Target, acyl carrier protein from Bdellovibrio bacteriovorus: MAIHPKVKDIIVEQLGVDPDKVKAEASFIDDLGADSLDIVELVMAMEEEFDLEIPDEDAEKLKTVQDVASYLEKKGKA

Starting nanobody, numbered sequentially: EVQLVESGGGLVKPGGSLRLSCAASGRFFELLYLAWFRQAPGKEREFVSAITRRGRTLYADSVKGRFTISRDNAKNSLYLQMNSLRAEDTAVYYCAASETGRRFHYAEYLEYWGQGTLVTVSS

Predicted complex (target, then binder):
Amino acid sequence: MAIHPKVKDIIVEQLGVDPDKVKAEASFIDDLGADSLDIVELVMAMEEEFDLEIPDEDAEKLKTVQDVASYLEKKGKA
Amino acid sequence: EVQLVESGGGLVKPGGSLRLSCAASGRFFELLYLAWFRQAPGKEREFVSAITRRGRTLYADSVKGRFTISRDNAKNSLYLQMNSLRAEDTAVYYCAASETGRRFHYAEYLEYWGQGTLVTVSS
């Protein structure tokens, strides 16, 4: 699955990581160095960029770049 | 420009409760990302809790389940309800705010700060 450029941009900006590390299978915590608070802030940035609400129960399931990309695609936003 | 003033600090016994308030002056309170930080004597300022423009909340692991952050945009106020207080919660508590949602659980990303209110938890 291709990663929407805006999704990648947000991840790079919010986590301060090398864009080359932002691969579909990358885990936010294990591969990109995010802590649990970074994940919440990442979700909030996605909500603002794509103008949607992400319930906490859905946000808890978003562990990888792919998970976020698939979620946004399912919601018709990316 | 935003000015922040904390209140509600005091002396409380372990297991007790306190509610902190932060009154904001200035315009566009509803657009702010708001946070509480604290600093114990001899320690670095640490993140406690944050709340977004739309009410999504964030808590440090050390306070989850005991503290509740909330905001009232009509009153330009931020609150922190602190329950089951412990000696390690003793600190000066700071209200902080940012106009952006970028990594605001890190102190260096908060633009506005209050003067602090002291909370002492002691038997």
């Amino acid at each position: 699955m291709a990663i929407h450029p805006k999704v990648k941009d947000i991840i790079v900006e919010q986590l301060g990581v090398d864009p080359d590390k932002v691969k579909a299978e990358a885990s936010f915590i294990d591969d990109l160095g995010a802590d649990s608070l970074d994940i919440v802030e990442l979700v909030m940035a996605m909500e603002e960029e794509f103008d949607l609400e992400i319930p906490d129960e859905d946000a808890e399931k978003l562990k990888t770049v792919q998970d976020v990309a698939s979620y946004l695609e399912k919601k018709g936003k990316a | 420009e935003v000015q922040l003033v904390e209140s509600g600090g005091g002396l409380v016994k372990p297991g007790g409760s306190l509610r902190l308030s932060c009154a904001a002056s200035g315009r566009f309170f509803e657009l702010l990302y708001l946070a509480w930080f604290r600093q114990a004597p001899g320690k670095e300022r640490e993140f406690v809790s944050a709340i977004t423009r739309r009410g999504r909340t964030l808590y440090a692991d050390s306070v989850k389940g005991r503290f509740t952050i909330s905001r009232d945009n009509a009153k330009n106020s931020l609150y922190l309800q602190m329950n089951s207080l412990r000696a390690e919660d003793t600190a000066v508590y700071y209200c902080a705010a940012s106009e952006t949602g970028r990594r605001f659980h890190y102190a260096e990303y908060l633009e506005y700060w209050g003067q602090g209110t002291l909370v002492t938890v002691s038997s």

All structures and effects on binding were predicted computationally rather than measured.

## Mutant 1

The binder received arginine in place of Tyr33, tyrosine in place of Arg56 and serine in place of Arg103. The old residues had, respectively, hydrogen-bonded to target Glu48, salt-bridged Glu47 and Asp56, and contacted Gln14 and Glu41. Set against the starting sequence, this variant was a weaker predicted binder. It could not be placed reliably, perhaps because two arginines facing an acidic surface were gone.

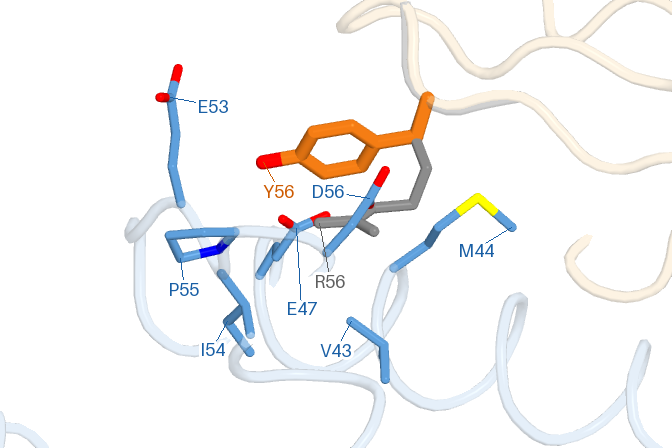
Tyrosine (orange) in place of Arg56 (gray), overlaid on the parent pose near target Glu47 and Asp56 (blue). Dashes in these pictures mark polar contacts in a single prediction; the description keeps to bonds found in a majority of the models.

## Mutant 2

The mutations were isoleucine in place of Tyr33, phenylalanine in place of Arg54 and arginine in place of His105. Tyr33 had hydrogen-bonded to target Glu48, Arg54 had grazed target Glu53, and His105 had contacted target Leu37, Asp38 and Glu41. Computationally, this mutant bound favorably compared with the start and became the parent sequence.

Ile33 rested against target Glu48, Phe54 lay along target Glu47 and Asp51 through Glu53, and Arg105 salt-bridged target Asp38 and Glu41. Binder Arg53 also gained a bridge to target Asp51. Broader packing and better charge pairing probably helped, though no mutation was isolated.

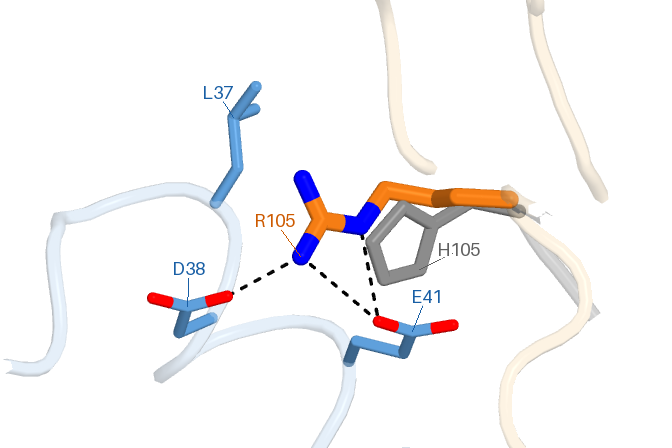
Arginine in place of His105 near target Leu37, Asp38 and Glu41, with the old binder overlaid on the new pose.

## Mutant 3

Next came asparagine in place of Arg53, serine in place of Arg103 and glutamine in place of Arg105. These arginines had engaged target Glu48 and Asp51, Glu13 and Gln14, and Asp38 and Glu41, respectively. Predicted binding went down sharply. No dependable pose emerged, plausibly because three positive charges were lost.

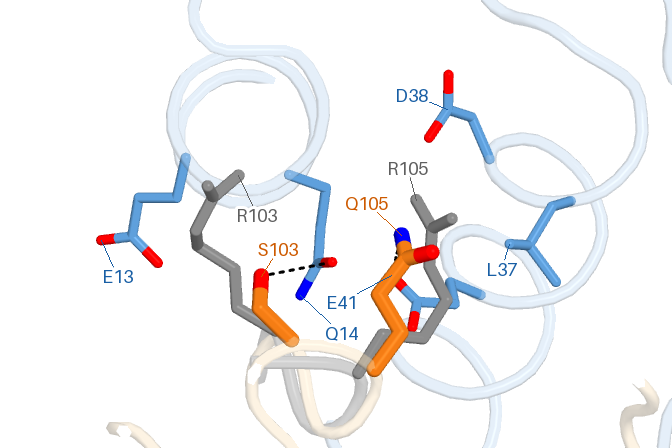
Glutamine in place of Arg105 and serine in place of Arg103, near target Gln14, Asp38 and Glu41.

## Mutant 4

This mutant had leucine in place of Phe104, which had packed against target Glu41 and Met44, and arginine in place of Tyr106, which had brushed target Glu41. Introducing them raised predicted affinity, and both were carried forward. Leu104 kept only the backbone hydrogen bond to target Glu41, Arg106 found no lasting partner, and binder Leu58 gained packing against that glutamate. These contacts did not clearly explain the gain.

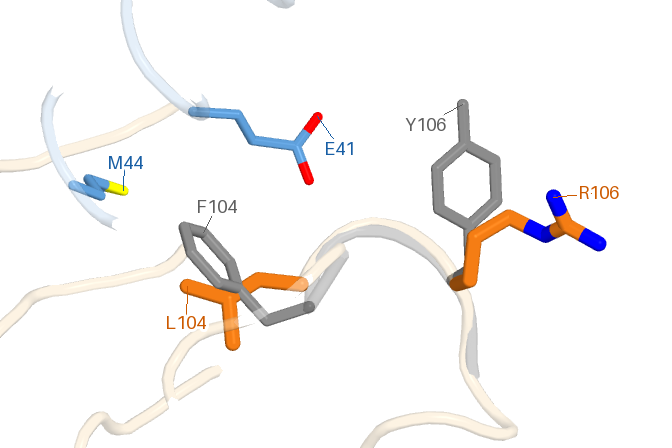
Leucine in place of Phe104 and arginine in place of Tyr106, with target Glu41 and Met44.

## Mutant 5

The binder took arginine in place of Phe54, alanine in place of Thr57 and histidine in place of Arg105. Phe54 had covered the target loop around Leu52, Thr57 had grazed target Val40 and Met44, and Arg105 had bridged target Asp38 and Glu41. Against the parent sequence, this was a much weaker predicted binder. Its pose was uncertain, but undoing two mutations from mutant 2 probably sacrificed packing and charge pairing.

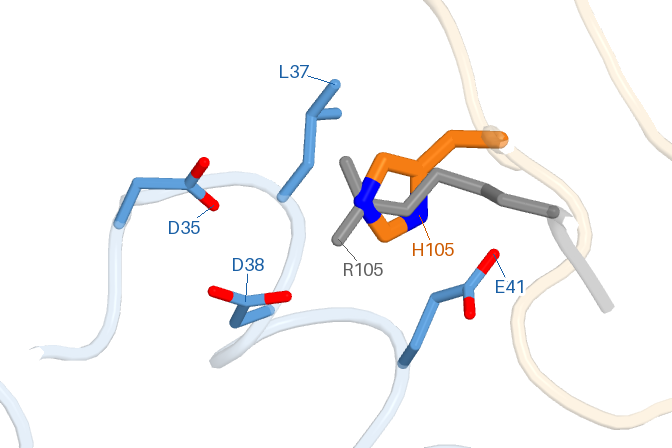
Histidine in place of Arg105, near target Asp38 and Glu41.

## Mutant 6

The mutations were phenylalanine in place of Arg56, tryptophan in place of Thr57 and histidine in place of Glu99. Only Arg56 had made substantial contacts, including a hydrogen bond to the backbone of target Ile54. Computationally, the mutant bound far less favorably than the parent sequence. It lacked a reliable pose, possibly because phenylalanine cannot reproduce arginine's polar contacts.

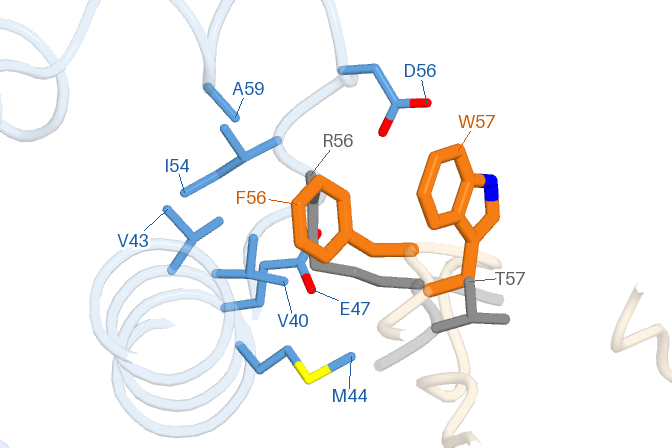
Phenylalanine in place of Arg56 and tryptophan in place of Thr57, near target Met44, Glu47 and Ile54.

## Mutant 7

This mutant carried serine in place of Thr52, asparagine in place of Glu99 and tyrosine in place of Thr100. Thr52 had packed against target Met44, while the others had skimmed target Glu48. Predicted binding went up, making this the parent sequence. Ser52 only brushed target Met44 and Glu47, and the other two made no stable contact. Removing a negative charge near an acidic target may have helped, but the contacts offered no explanation.

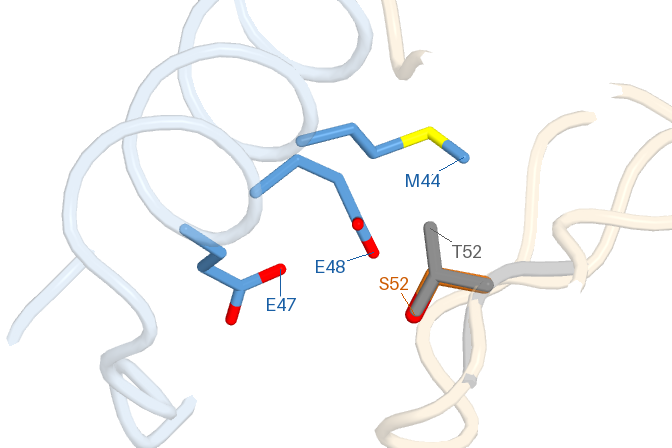
Serine in place of Thr52, near target Met44 and Glu47.

## Mutant 8

The binder received methionine in place of Ile33, histidine in place of Arg53 and tyrosine in place of Arg56. Together the old residues had engaged target Glu47, Glu48, Asp51 and Asp56. The mutations greatly lowered predicted affinity. No trustworthy pose resulted, and lost salt bridges were a likely cause.

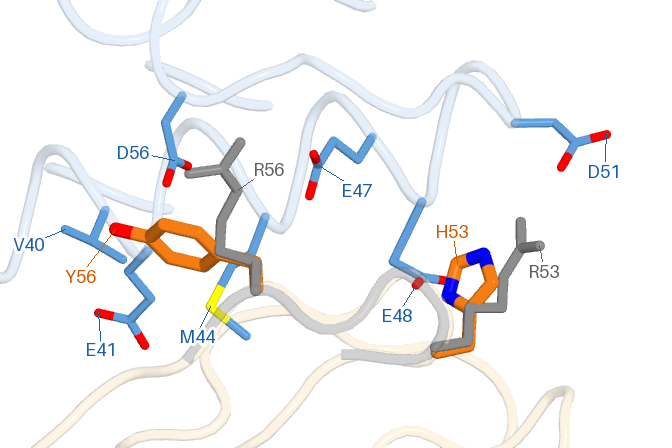
Tyrosine in place of Arg56 and histidine in place of Arg53, overlaid on the parent pose near target Glu47 and Glu48.

## Mutant 9

Threonine in place of Arg53 and glutamate in place of Arg56 changed the same salt-bridging pair, alongside phenylalanine in place of Tyr59, which had grazed target Leu37. The variant was a far weaker predicted binder than the parent sequence. Its placement was unresolved, but Glu56 would probably repel target Glu47 and Asp56.

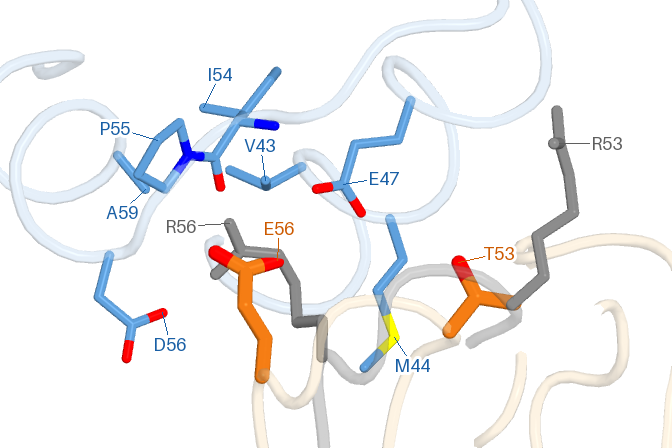
Glutamate in place of Arg56 and threonine in place of Arg53, with target Glu47 and Asp56.

## Mutant 10

The mutations were tyrosine in place of Ile33, arginine in place of Phe54 and tyrosine in place of Leu104. The old residues had touched target Glu48, the Leu52 region, and Glu41 and Met44, respectively. Computationally, this binder compared very unfavorably with the parent sequence. Tyr33 hydrogen-bonded to target Glu48, and Tyr104 kept leucine's contacts. Arg54 bridged target Asp51 while binder Arg53 lost that bridge, suggesting that the neighboring arginines competed.

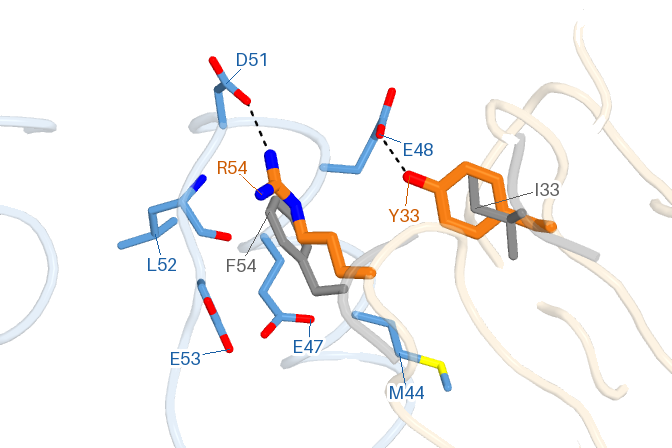
Arginine in place of Phe54 and tyrosine in place of Ile33, near target Glu48 and Asp51.

## Mutant 11

This mutant had serine in place of Arg56, which had lain across target Val40, Val43 and Met44, and glutamate in place of Gly101, which had skimmed target Gln14, Met44, Ala45 and Glu48. Predicted binding fell steeply. Ser56 made only a hydrogen bond to target Glu47. Glu101 added packing and a hydrogen bond but sat close to target Glu41. Lost arginine contacts and charge repulsion probably outweighed those additions.

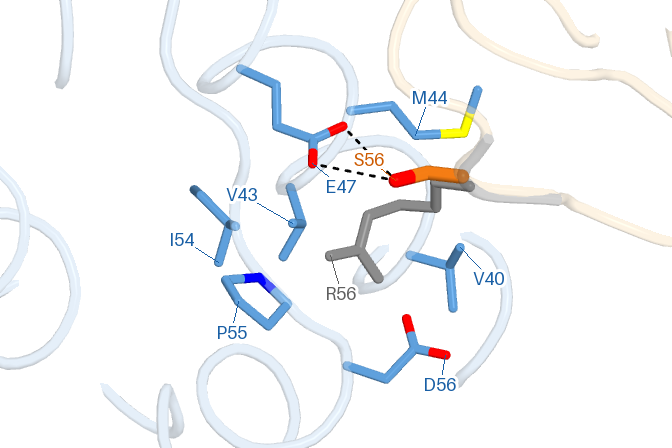
Serine in place of Arg56, near target Val43, Met44 and Glu47.

## Mutant 12

Tyrosine in place of Ile33 and arginine in place of Phe54 again altered residues facing target Glu48 and Leu52, now with leucine in place of Tyr100, which had no steady partner. Introducing them lowered predicted affinity greatly. Leu100 only grazed target Glu48. Arg54 lost phenylalanine's packing and again took target Asp51 from binder Arg53, which pointed to the mutations shared with mutant 10.

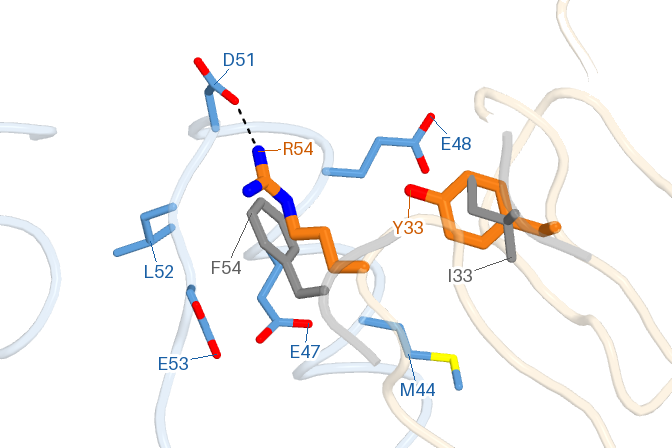
Arginine in place of Phe54 and tyrosine in place of Ile33, near target Glu48, Asp51 and Leu52.

## Mutant 13

The binder took phenylalanine in place of the lightly contacting Gly101 and glutamine in place of Arg102, which had bridged target Glu13 and Glu49. Against the parent sequence, it was a weaker predicted binder. Phe101 packed against target Gln14, Glu41, Met44, Ala45 and Glu48, but Gln102 hardly reached the target, and binder Arg103 and Leu104 lost contacts. The added packing apparently could not compensate.

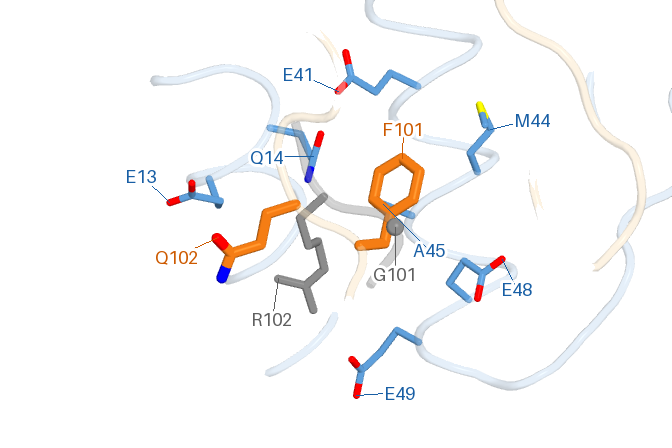
Phenylalanine in place of Gly101 and glutamine in place of Arg102, near target Glu13, Ala45 and Glu49.

## Mutant 14

Next came arginine in place of Ile33, lysine in place of Ser52 and methionine in place of Arg56. The old residues had, respectively, touched target Glu48, brushed Met44 and Glu47, and bridged Glu47 and Asp56. Computationally, binding was far less favorable than for the parent sequence. No reliable pose emerged despite the added positive charge, suggesting that its location mattered.

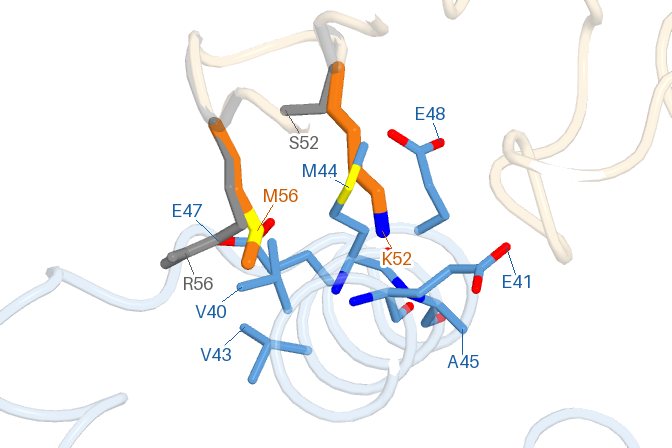
Methionine in place of Arg56 and lysine in place of Ser52, overlaid on the parent pose near target Met44 and Glu47.

## Mutant 15

This mutant carried asparagine in place of Arg53, which had bridged target Glu48 and Asp51, and tryptophan in place of Arg103, which had contacted target Glu13 and Gln14. Predicted binding dropped sharply. Trp103 still touched target Glu13, but Asn53 had no lasting contact, so the missing salt bridges probably contributed.

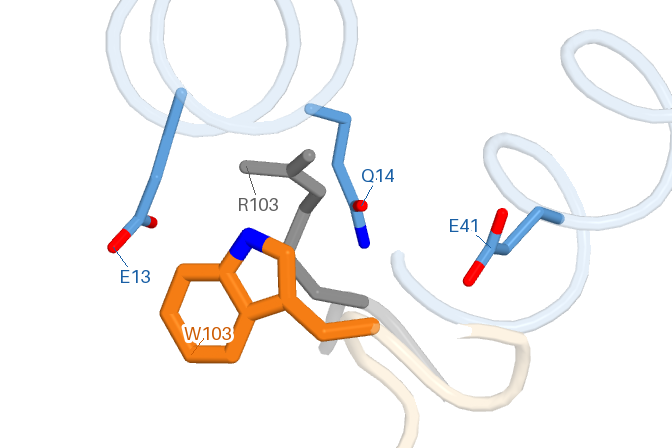
Tryptophan in place of Arg103, near target Glu13, Gln14 and Glu41.

## Mutant 16

The mutations were lysine in place of Ile33, arginine in place of Phe54 and asparagine in place of Arg105. The old residues had met target Glu48, the Leu52 region, and Asp38 and Glu41, respectively. Introducing the three greatly reduced predicted affinity. The pose was uncertain, plausibly reflecting losses of both packing and salt bridges.

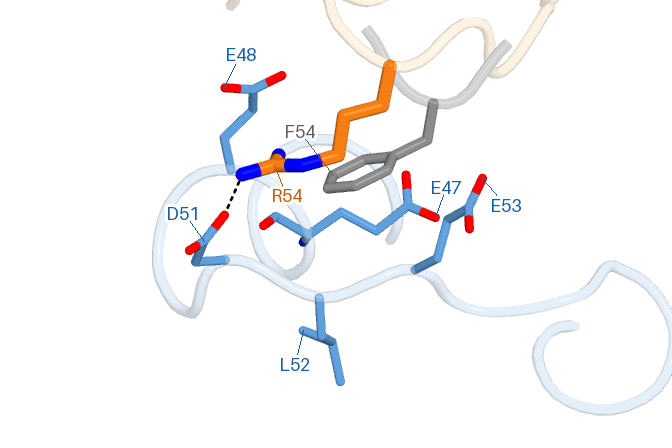
Arginine in place of Phe54, near target Asp51, Leu52 and Glu53.

## Mutant 17

The binder received asparagine in place of Arg56, arginine in place of Leu104 and leucine in place of Tyr109. Arg56 and Leu104 had both packed against target Met44, and Tyr109 had grazed target Glu13. This was a much weaker predicted binder than the parent sequence. It could not be placed confidently, and asparagine, short and neutral, probably could not stand in for Arg56.

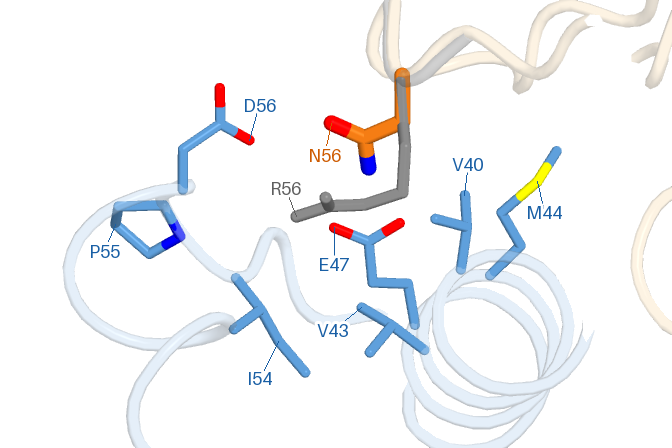
Asparagine in place of Arg56, overlaid on the parent pose near target Met44, Glu47 and Asp56.

## Design lessons

The best design combined mutants 2, 4 and 7: EVQLVESGGGLVKPGGSLRLSCAASGRFFELLILAWFRQAPGKEREFVSAISRFGRTLYADSVKGRFTISRDNAKNSLYLQMNSLRAEDTAVYYCAASNYGRRLRRAEYLEYWGQGTLVTVSS

It was predicted to bind far better than the start, with moderate confidence in its interface.

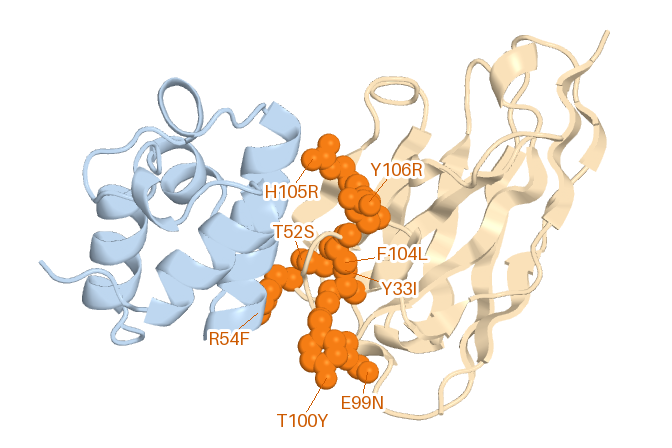
The final complex, with the target pale blue, the binder pale orange and mutated side chains as orange spheres.

The predictions favored arginines placed against the target's acidic residues: binder Arg53 against Glu48 and Asp51, Arg56 against Glu47 and Asp56, Arg102 against Glu13 and Glu49, and Arg105 against Asp38 and Glu41. Binder Arg103 added contacts with target Glu13 and Gln14. Around these, they favored nonpolar packing, with binder Ile33 on target Glu48, Phe54 on the target's Leu52 loop, and Leu58 and Leu104 on the target helix bearing Met44.

They argued against replacing those arginines, putting a competing arginine at binder position 54, or bringing acidic side chains near the target's own. Every mutant lacking Arg56 fared worse, but mutations always came in groups, so each single-position preference remained an inference.